Interviewer: What surface of the target does the binder cover?

Designer: A helix, the strand beside it and nearby loops of a nicotinamide-nucleotide amidohydrolase family protein from Gammaproteobacteria. The binder is a nanobody, engaging through its CDR2 and CDR3 loops. All structures and binding effects here come from prediction, not laboratory measurement.

Interviewer: The target sequence is: MVPATDTQQLAAELGALLSRKNWFVTTAESCTGGGIAYYLTAIAGSSAYVDRSFVTYSNKAKQQLLGVRSATLLQFGAVSDETVKEMAAGAALAANAQLAIAVSGIAGPGGGSAG

The starting nanobody is: QVQLQESGGGLVAAGGSLRLSCAASGNSISNMTMGWYRQAPGKERELVASINPFDRTNYADSVKGRFTISRDNAKNTVYLAMASLKPEDTAVYYCAAHEGIFLSGGIYIPGEDEYWGQGTQVTVSS

This is the structural model for those sequences.
């Protein structure tokens, strides 16, 4: 509850900032299942700064929707800073957004990065 | 500083093809998002196509399937191949560029177009 309340407050504060800047934010999520987008869109009036978000579980979806390069996935893997950078840049372009937030991680207890 | 120079514009009959080039100097475009905009008389400038540093492309609905943006980092040049041209494609075409900022935590700020070319006229006759 406290973490959810803090997250809701941060989402509201971000939304106010985005509105003042006339910025749109987008997300590129994998293992989070759209959780970042959920908190962003739960704020009343969020349609002023959220148009679309991307949930890309598979490597193919990351390539097709966000333009993540196959070489990056082969060399660094889906859970890597390199892949996250390409996800964020791809989402920003696809959504014409001024801010993009990308996450890629391993869901569940077997995650190597624990992050 | 990056300086952009467009070329390849001209007069072409409807249904024809044309290839625009945008040569960059002063710095490499390899880390930049490059875009083509156009402005017809009496209209606002609109984005036509863009390509990010990782070769992800995006197109305006009005040109999808007819126009192709590409880049050649070795020549420091961006191209717009235009096919099946229509009179409504008549406009001054501008090349633009910006470099984004990657922050920790997966955050990216693309920035606004900072560098612009002078434009090249494309006229499509009926």
């Amino acid at each position: 509850m406290v973490p959810a309340t803090d997250t809701q407050q941060l989402a509201a504060e971000l939304g106010a900032l985005l509105s003042r800047k006339n910025w749109f934010v987008t997300t590129a999520e994998s293992c989070t299942g759209g959780g970042i987008a959920y908190y962003l869109t739960a704020i009343a009036g969020s349609s002023a700064y959220v148009d679309r978000s991307f949930v890309t579980y598979s490597n193919k979806a990351k390539q097709q929707l966000l333009g993540v390069r196959s070489a990056t996935l082969l060399q660094f893997g889906a859970v890597s800073d390199e892949t996250v950078k390409e996800m964020a840049a791809g989402a920003a372009l696809a959504a014409n957004a001024q801010l993009a937030i990308a996450v890629s991680g391993i869901a569940g207890p077997g995650g190597g990065s624990a992050g | 500083q990056v300086q952009l120079q467009e070329s390849g514009g001209g007069l072409v009959a409807a249904g024809g093809s044309l290839r625009l080039s945008c040569a960059a100097s002063g710095n490499s475009i390899s880390n930049m998002t490059m875009g083509w905009y156009r402005q017809a008389p009496g209209k606002e400038r609109e984005l036509v196509a863009s390509i990010n540093p990782f070769d992800r492309t995006n197109y305006a609905d009005s040109v999808k399937g007819r126009f192709t943006i590409s880049r050649d980092n070795a020549k420091n040049t961006v191209y717009l191949a235009m096919a099946s041209l229509k009179p409504e494609d008549t406009a001054v075409y501008y090349c633009a560029a910006h470099e984004g900022i990657f922050l920790s935590g997966g955050i990216y700020i693309p920035g606004e177009d900072e560098y612009w070319g002078q434009g090249t006229q494309v006229t499509v006759s009926s």

Numbering runs sequentially along each chain, without an antibody scheme. What about swapping the binder's R to Q at position 56, in CDR2?

Designer: The predicted effect is positive. R56 hydrogen-bonds to the target's L65 backbone and rests against L66, G67 and L93. Q56 instead bonds to the backbone of L66, G67, E86 and G90. Its shorter amide, both donor and acceptor, probably suits this backbone-lined spot. The swap stays, and each step is compared with the best design so far.

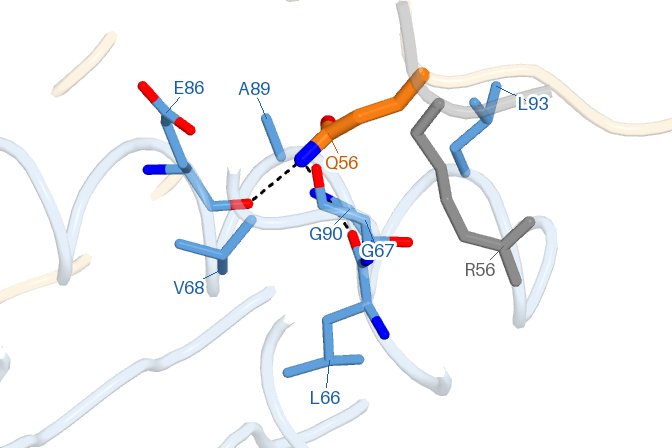
R to Q at position 56, with the old side chain gray, the new one orange and target residues, including L66, G67, E86 and G90, blue. In every panel, a dashed line is a polar contact in that particular model; only those that persist from model to model count as bonds in the text.

Interviewer: And Y to H at position 108, in CDR3?

Designer: That scores far below. Y108 lies against the target's A88, A89 and A92 while its backbone pairs with A100. Histidine keeps the pairing and bonds to the target's Q98 backbone, but of those alanines touches only A92. A smaller, polar ring seems a poor cover for their methyl groups.

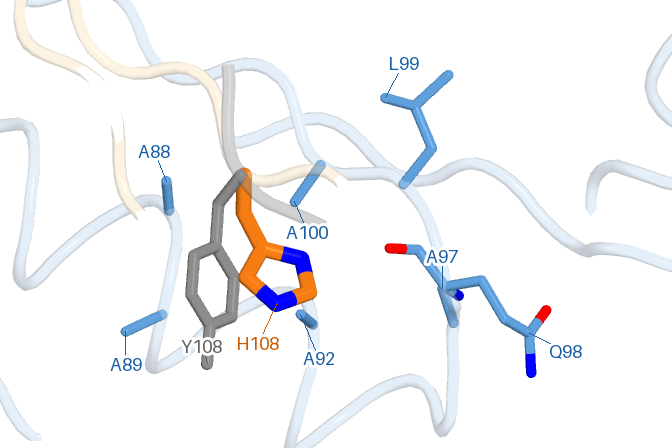
Y to H at position 108, near target A88, A89, A92 and Q98.

Interviewer: What about Y to L at position 108?

Designer: The predicted effect is neutral. Leucine retains the A100 pairing and touches only A88 of the alanines, while the binder's P110 shifts from the target's A92 to W23. A greasy side chain can apparently stand in, but tyrosine stays.

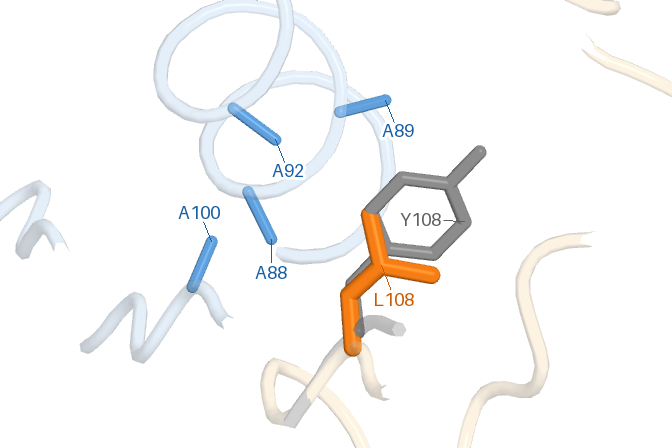
Y to L at position 108, near target A88, A89, A92 and A100.

Interviewer: Next, N to K at position 58 with H to R at position 98?

Designer: The pair is expected to help, and both carry forward. In CDR2, K58 does what asparagine does, touching the target's L93 and bonding to its backbone. The binder's position 98, in CDR3, has no stable contact either way. The contacts don't explain the gain, and neither swap can take the credit alone.

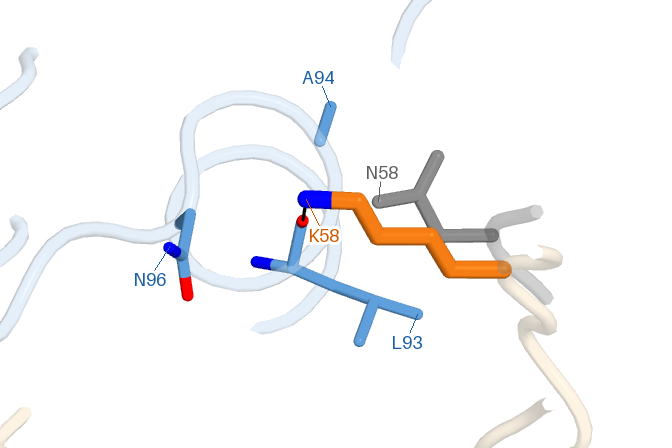
N to K at position 58, near target L93, A94 and N96.

Interviewer: How about F to L at position 102 with G to Q at position 106, both in CDR3?

Designer: The predicted effect is strongly negative. Beforehand, the binder's F102 leans on the target's K85, and G106 pairs backbones with the target's A102. Afterwards the binder cannot be placed reliably, and either swap could be responsible.

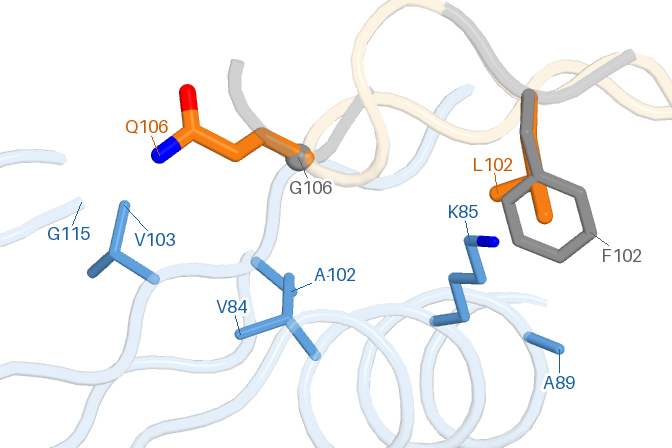
F to L at position 102 and G to Q at position 106, near target V84, K85 and A102.

Interviewer: And G to F at position 106 alone?

Designer: It scores below the best design so far. The backbone bond to the target's A102 survives, but the ring finds no steady partner. Losing glycine's flexibility for no return may be the cost.

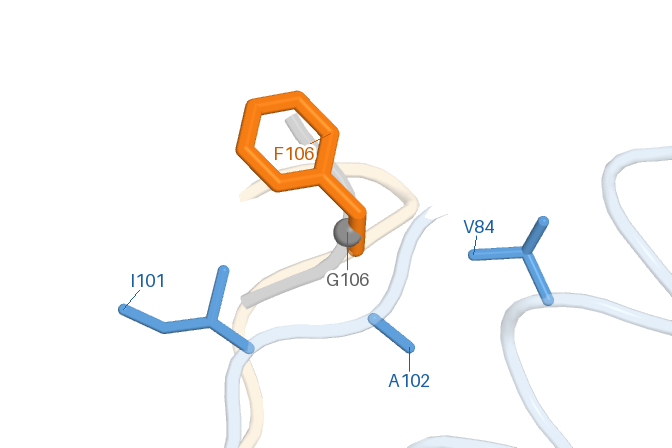
G to F at position 106, near target V84, I101 and A102.

Interviewer: What of Q to L at position 56 with G to R at position 106?

Designer: Together they are expected to hurt. L56 touches the target's L66, G67, G90 and L93, but its hydrocarbon side chain cannot make glutamine's hydrogen bonds. R106 keeps the A102 pairing and reaches the target's V84. The lost bonds are a plausible cause, though the swaps aren't separated.

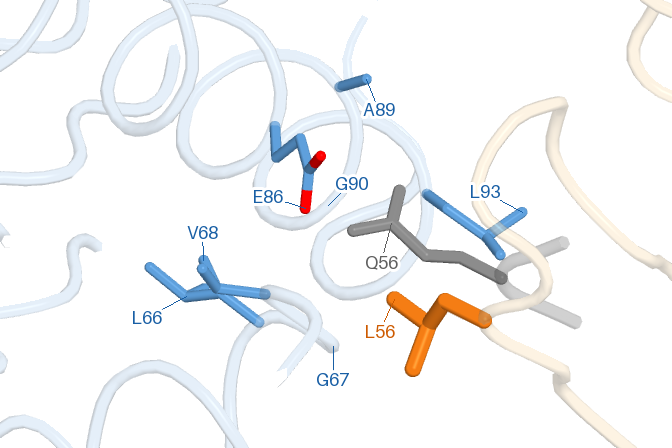
Q to L at position 56, near target L66, G67, G90 and L93.

Interviewer: Then N to S at position 52, in CDR2, with G to L at position 106?

Designer: They score about level, so neither is kept. N52 only grazes the target's A89 and L93, and serine has no lasting contact. L106 keeps the A102 pairing and meets the target's V103, while the binder's Q56 loses its bond to G67. A side chain can thus be tolerated at 106, at least in this combination.

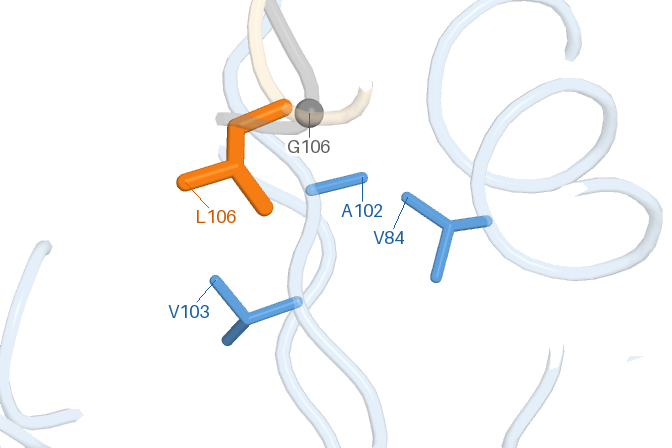
G to L at position 106, near target V84, A102 and V103.

Interviewer: What does Y to D at position 108 do?

Designer: It is expected to hurt badly. Tyrosine's cover over the target's alanines gives way to a complex too uncertain to read. Burying a carboxylate against methyl groups would likely be costly.

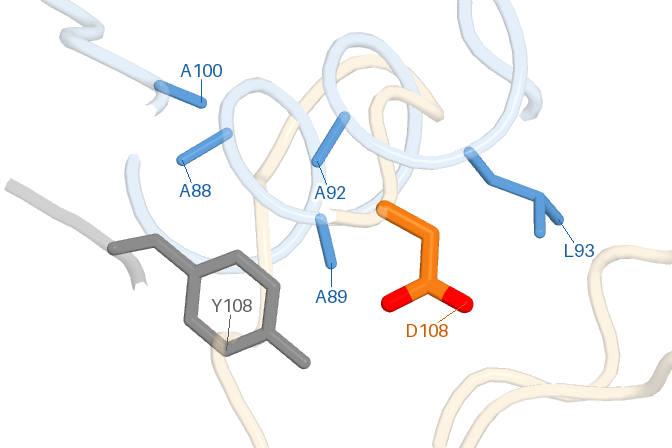
Y to D at position 108, with the variant laid onto the earlier design's pose, near target A88, A89 and A92.

Interviewer: And F to D at position 54, in CDR2?

Designer: That falls far below the best design so far. F54 nestles against the target's R69, E86 and A89. Aspartate gives up that packing and puts a negative charge near E86, so lost contact and repulsion probably both count.

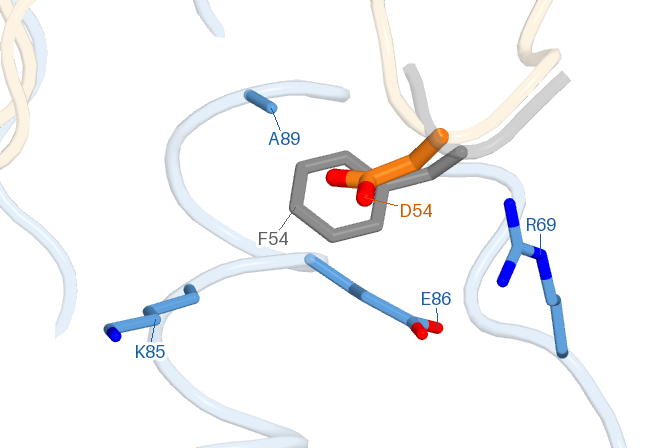
F to D at position 54, near target R69, E86 and A89.

Interviewer: How do Y to I at position 108 and I to S at position 109 fare together?

Designer: Their predicted effect is sharply negative, with no trustworthy placement. They remove both the ring over the target's alanines and the binder's I109, which brushes the target's W23, Q98 and L99. Since leucine is tolerated at 108, isoleucine's branching near the backbone may matter, but so may the serine.

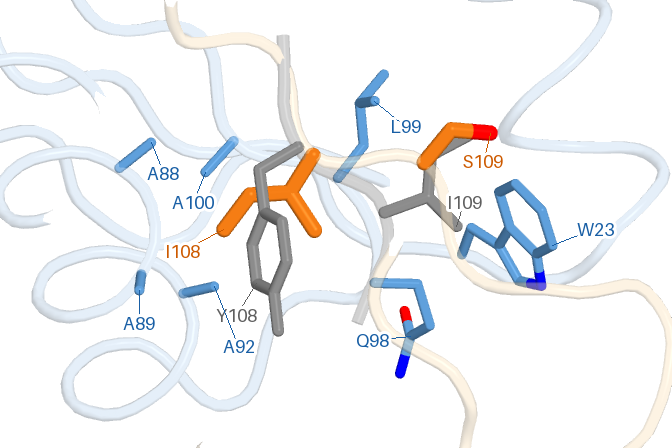
Y to I at position 108 and I to S at position 109, near target W23, A88, A92 and L99.

Interviewer: What about G to I at position 106?

Designer: The predicted effect is negative. Isoleucine keeps glycine's backbone bond and adds contact with the target's V84, A102 and G115. More contact need not mean a better fit, and these contacts don't explain the drop.

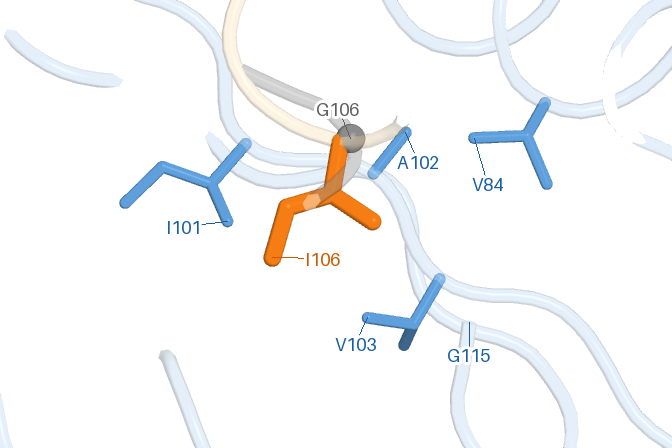
G to I at position 106, near target V84, A102 and G115.

Interviewer: And G to E at position 106?

Designer: It is expected to hurt too. Glutamate preserves the pairing and touches the target's V84 and A102, neither of which offsets its charge. With uncharged side chains also losing, charge is unlikely to be the whole story.

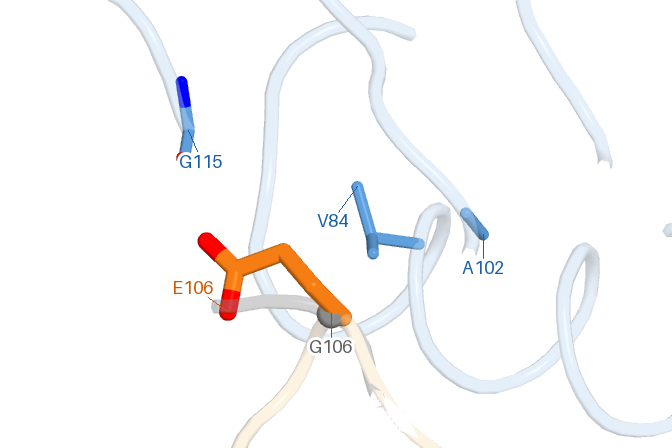
G to E at position 106, near target V84, A102 and G115.

Interviewer: What happens with I to T at position 109?

Designer: The predicted effect is negligible. Threonine trades light contact with the target's W23, Q98 and L99 for a hydrogen bond to the Q98 backbone. That looks like an even exchange, and isoleucine remains.

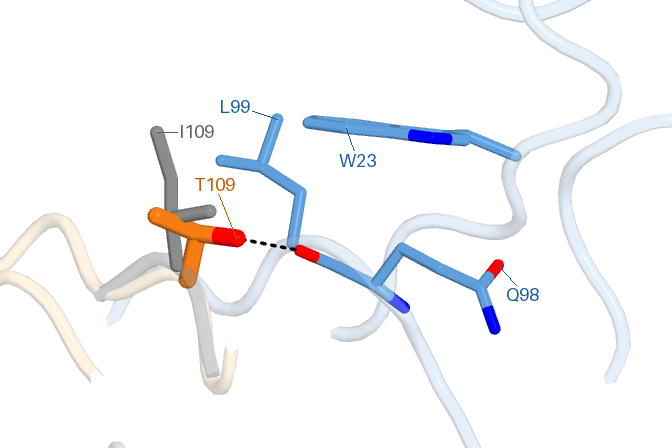
I to T at position 109, near target W23, Q98 and L99.

Interviewer: And Y to S at position 108?

Designer: This scores below the best design so far. Serine holds the A100 pairing and touches the target's A88, but loses A89 and A92. The binder's S104 and G105 gain bonds to the target's D81, apparently too little to replace a large hydrophobic surface.

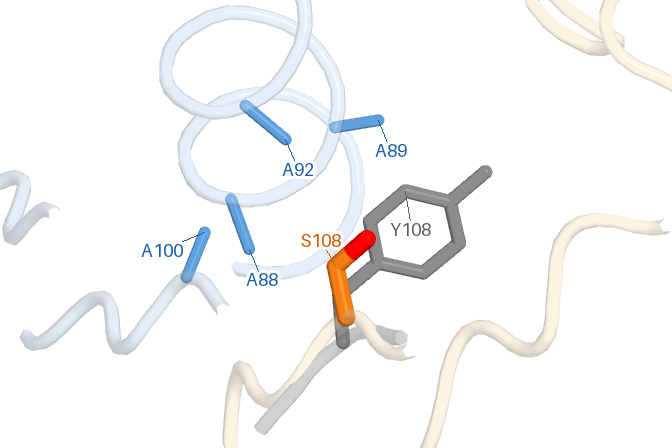
Y to S at position 108, near target A88, A89 and A92.

Interviewer: What about G to P at position 105, in CDR3?

Designer: That scores above the best design so far and is kept. G105 only skims the target's I101 and A102, whereas proline's ring sits against D81 and K85 on the helix. It may also stiffen the loop in a useful shape.

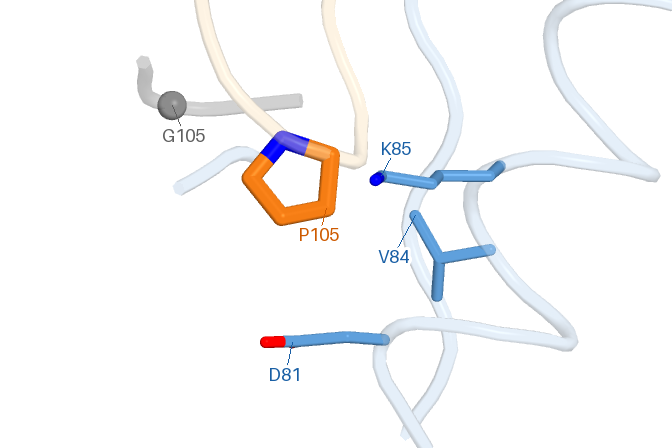
G to P at position 105, with the old binder laid onto the new pose, near target D81, V84 and K85.

Interviewer: And F to S at position 102 with I to V at position 109?

Designer: They are expected to hurt severely. Beforehand, the binder's F102 rests on the target's K85 and I109 on W23; afterwards no dependable arrangement emerges. Losing a ring against lysine's hydrocarbon stem is the more drastic change, but the blame can't be assigned.

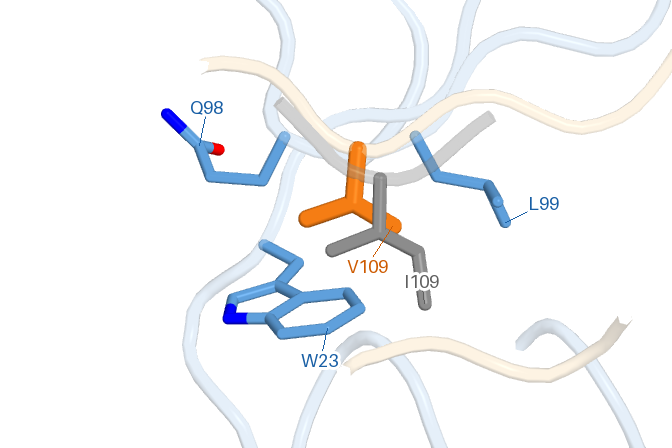
I to V at position 109, near target W23, Q98 and L99.

Interviewer: Which design comes out best overall?

Designer: The one combining R to Q at position 56, N to K at position 58, H to R at position 98 and G to P at position 105. It scores far above the start, with a confidently predicted interface.

Its sequence is: QVQLQESGGGLVAAGGSLRLSCAASGNSISNMTMGWYRQAPGKERELVASINPFDQTKYADSVKGRFTISRDNAKNTVYLAMASLKPEDTAVYYCAAREGIFLSPGIYIPGEDEYWGQGTQVTVSS

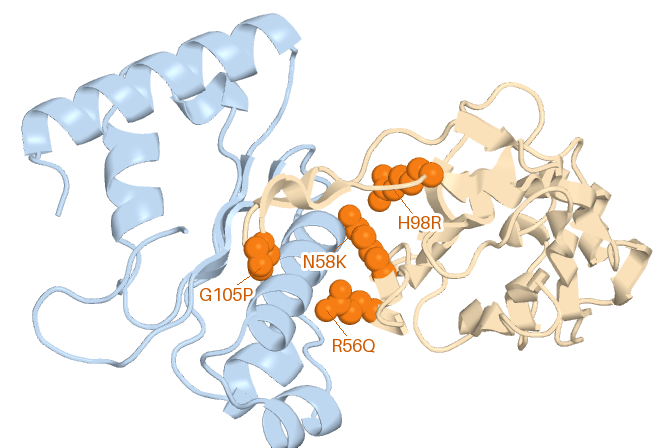
The whole final complex, with the target pale blue, the binder pale orange and side chains that differ from the start as orange spheres.

Interviewer: So what does this target want from a binder?

Designer: The predictions favor a CDR3 that pairs backbones with the target's A100 and A102 through binder positions 108 and 106. They prefer tyrosine or leucine at 108 over the helix alanines, proline at 105 against D81 and K85, and glycine at 106, where no replacement improves matters. Phenylalanine at 102 looks worth keeping, though it is only changed in pairs, and 109 accepts isoleucine or threonine.

In CDR2, they favor phenylalanine at 54 and glutamine at 56 to bond with the target's exposed backbone. The binder's K58 and R98 are supported only together. The things to avoid are small or polar replacements at 108 and a negative charge at 54, beside the target's E86.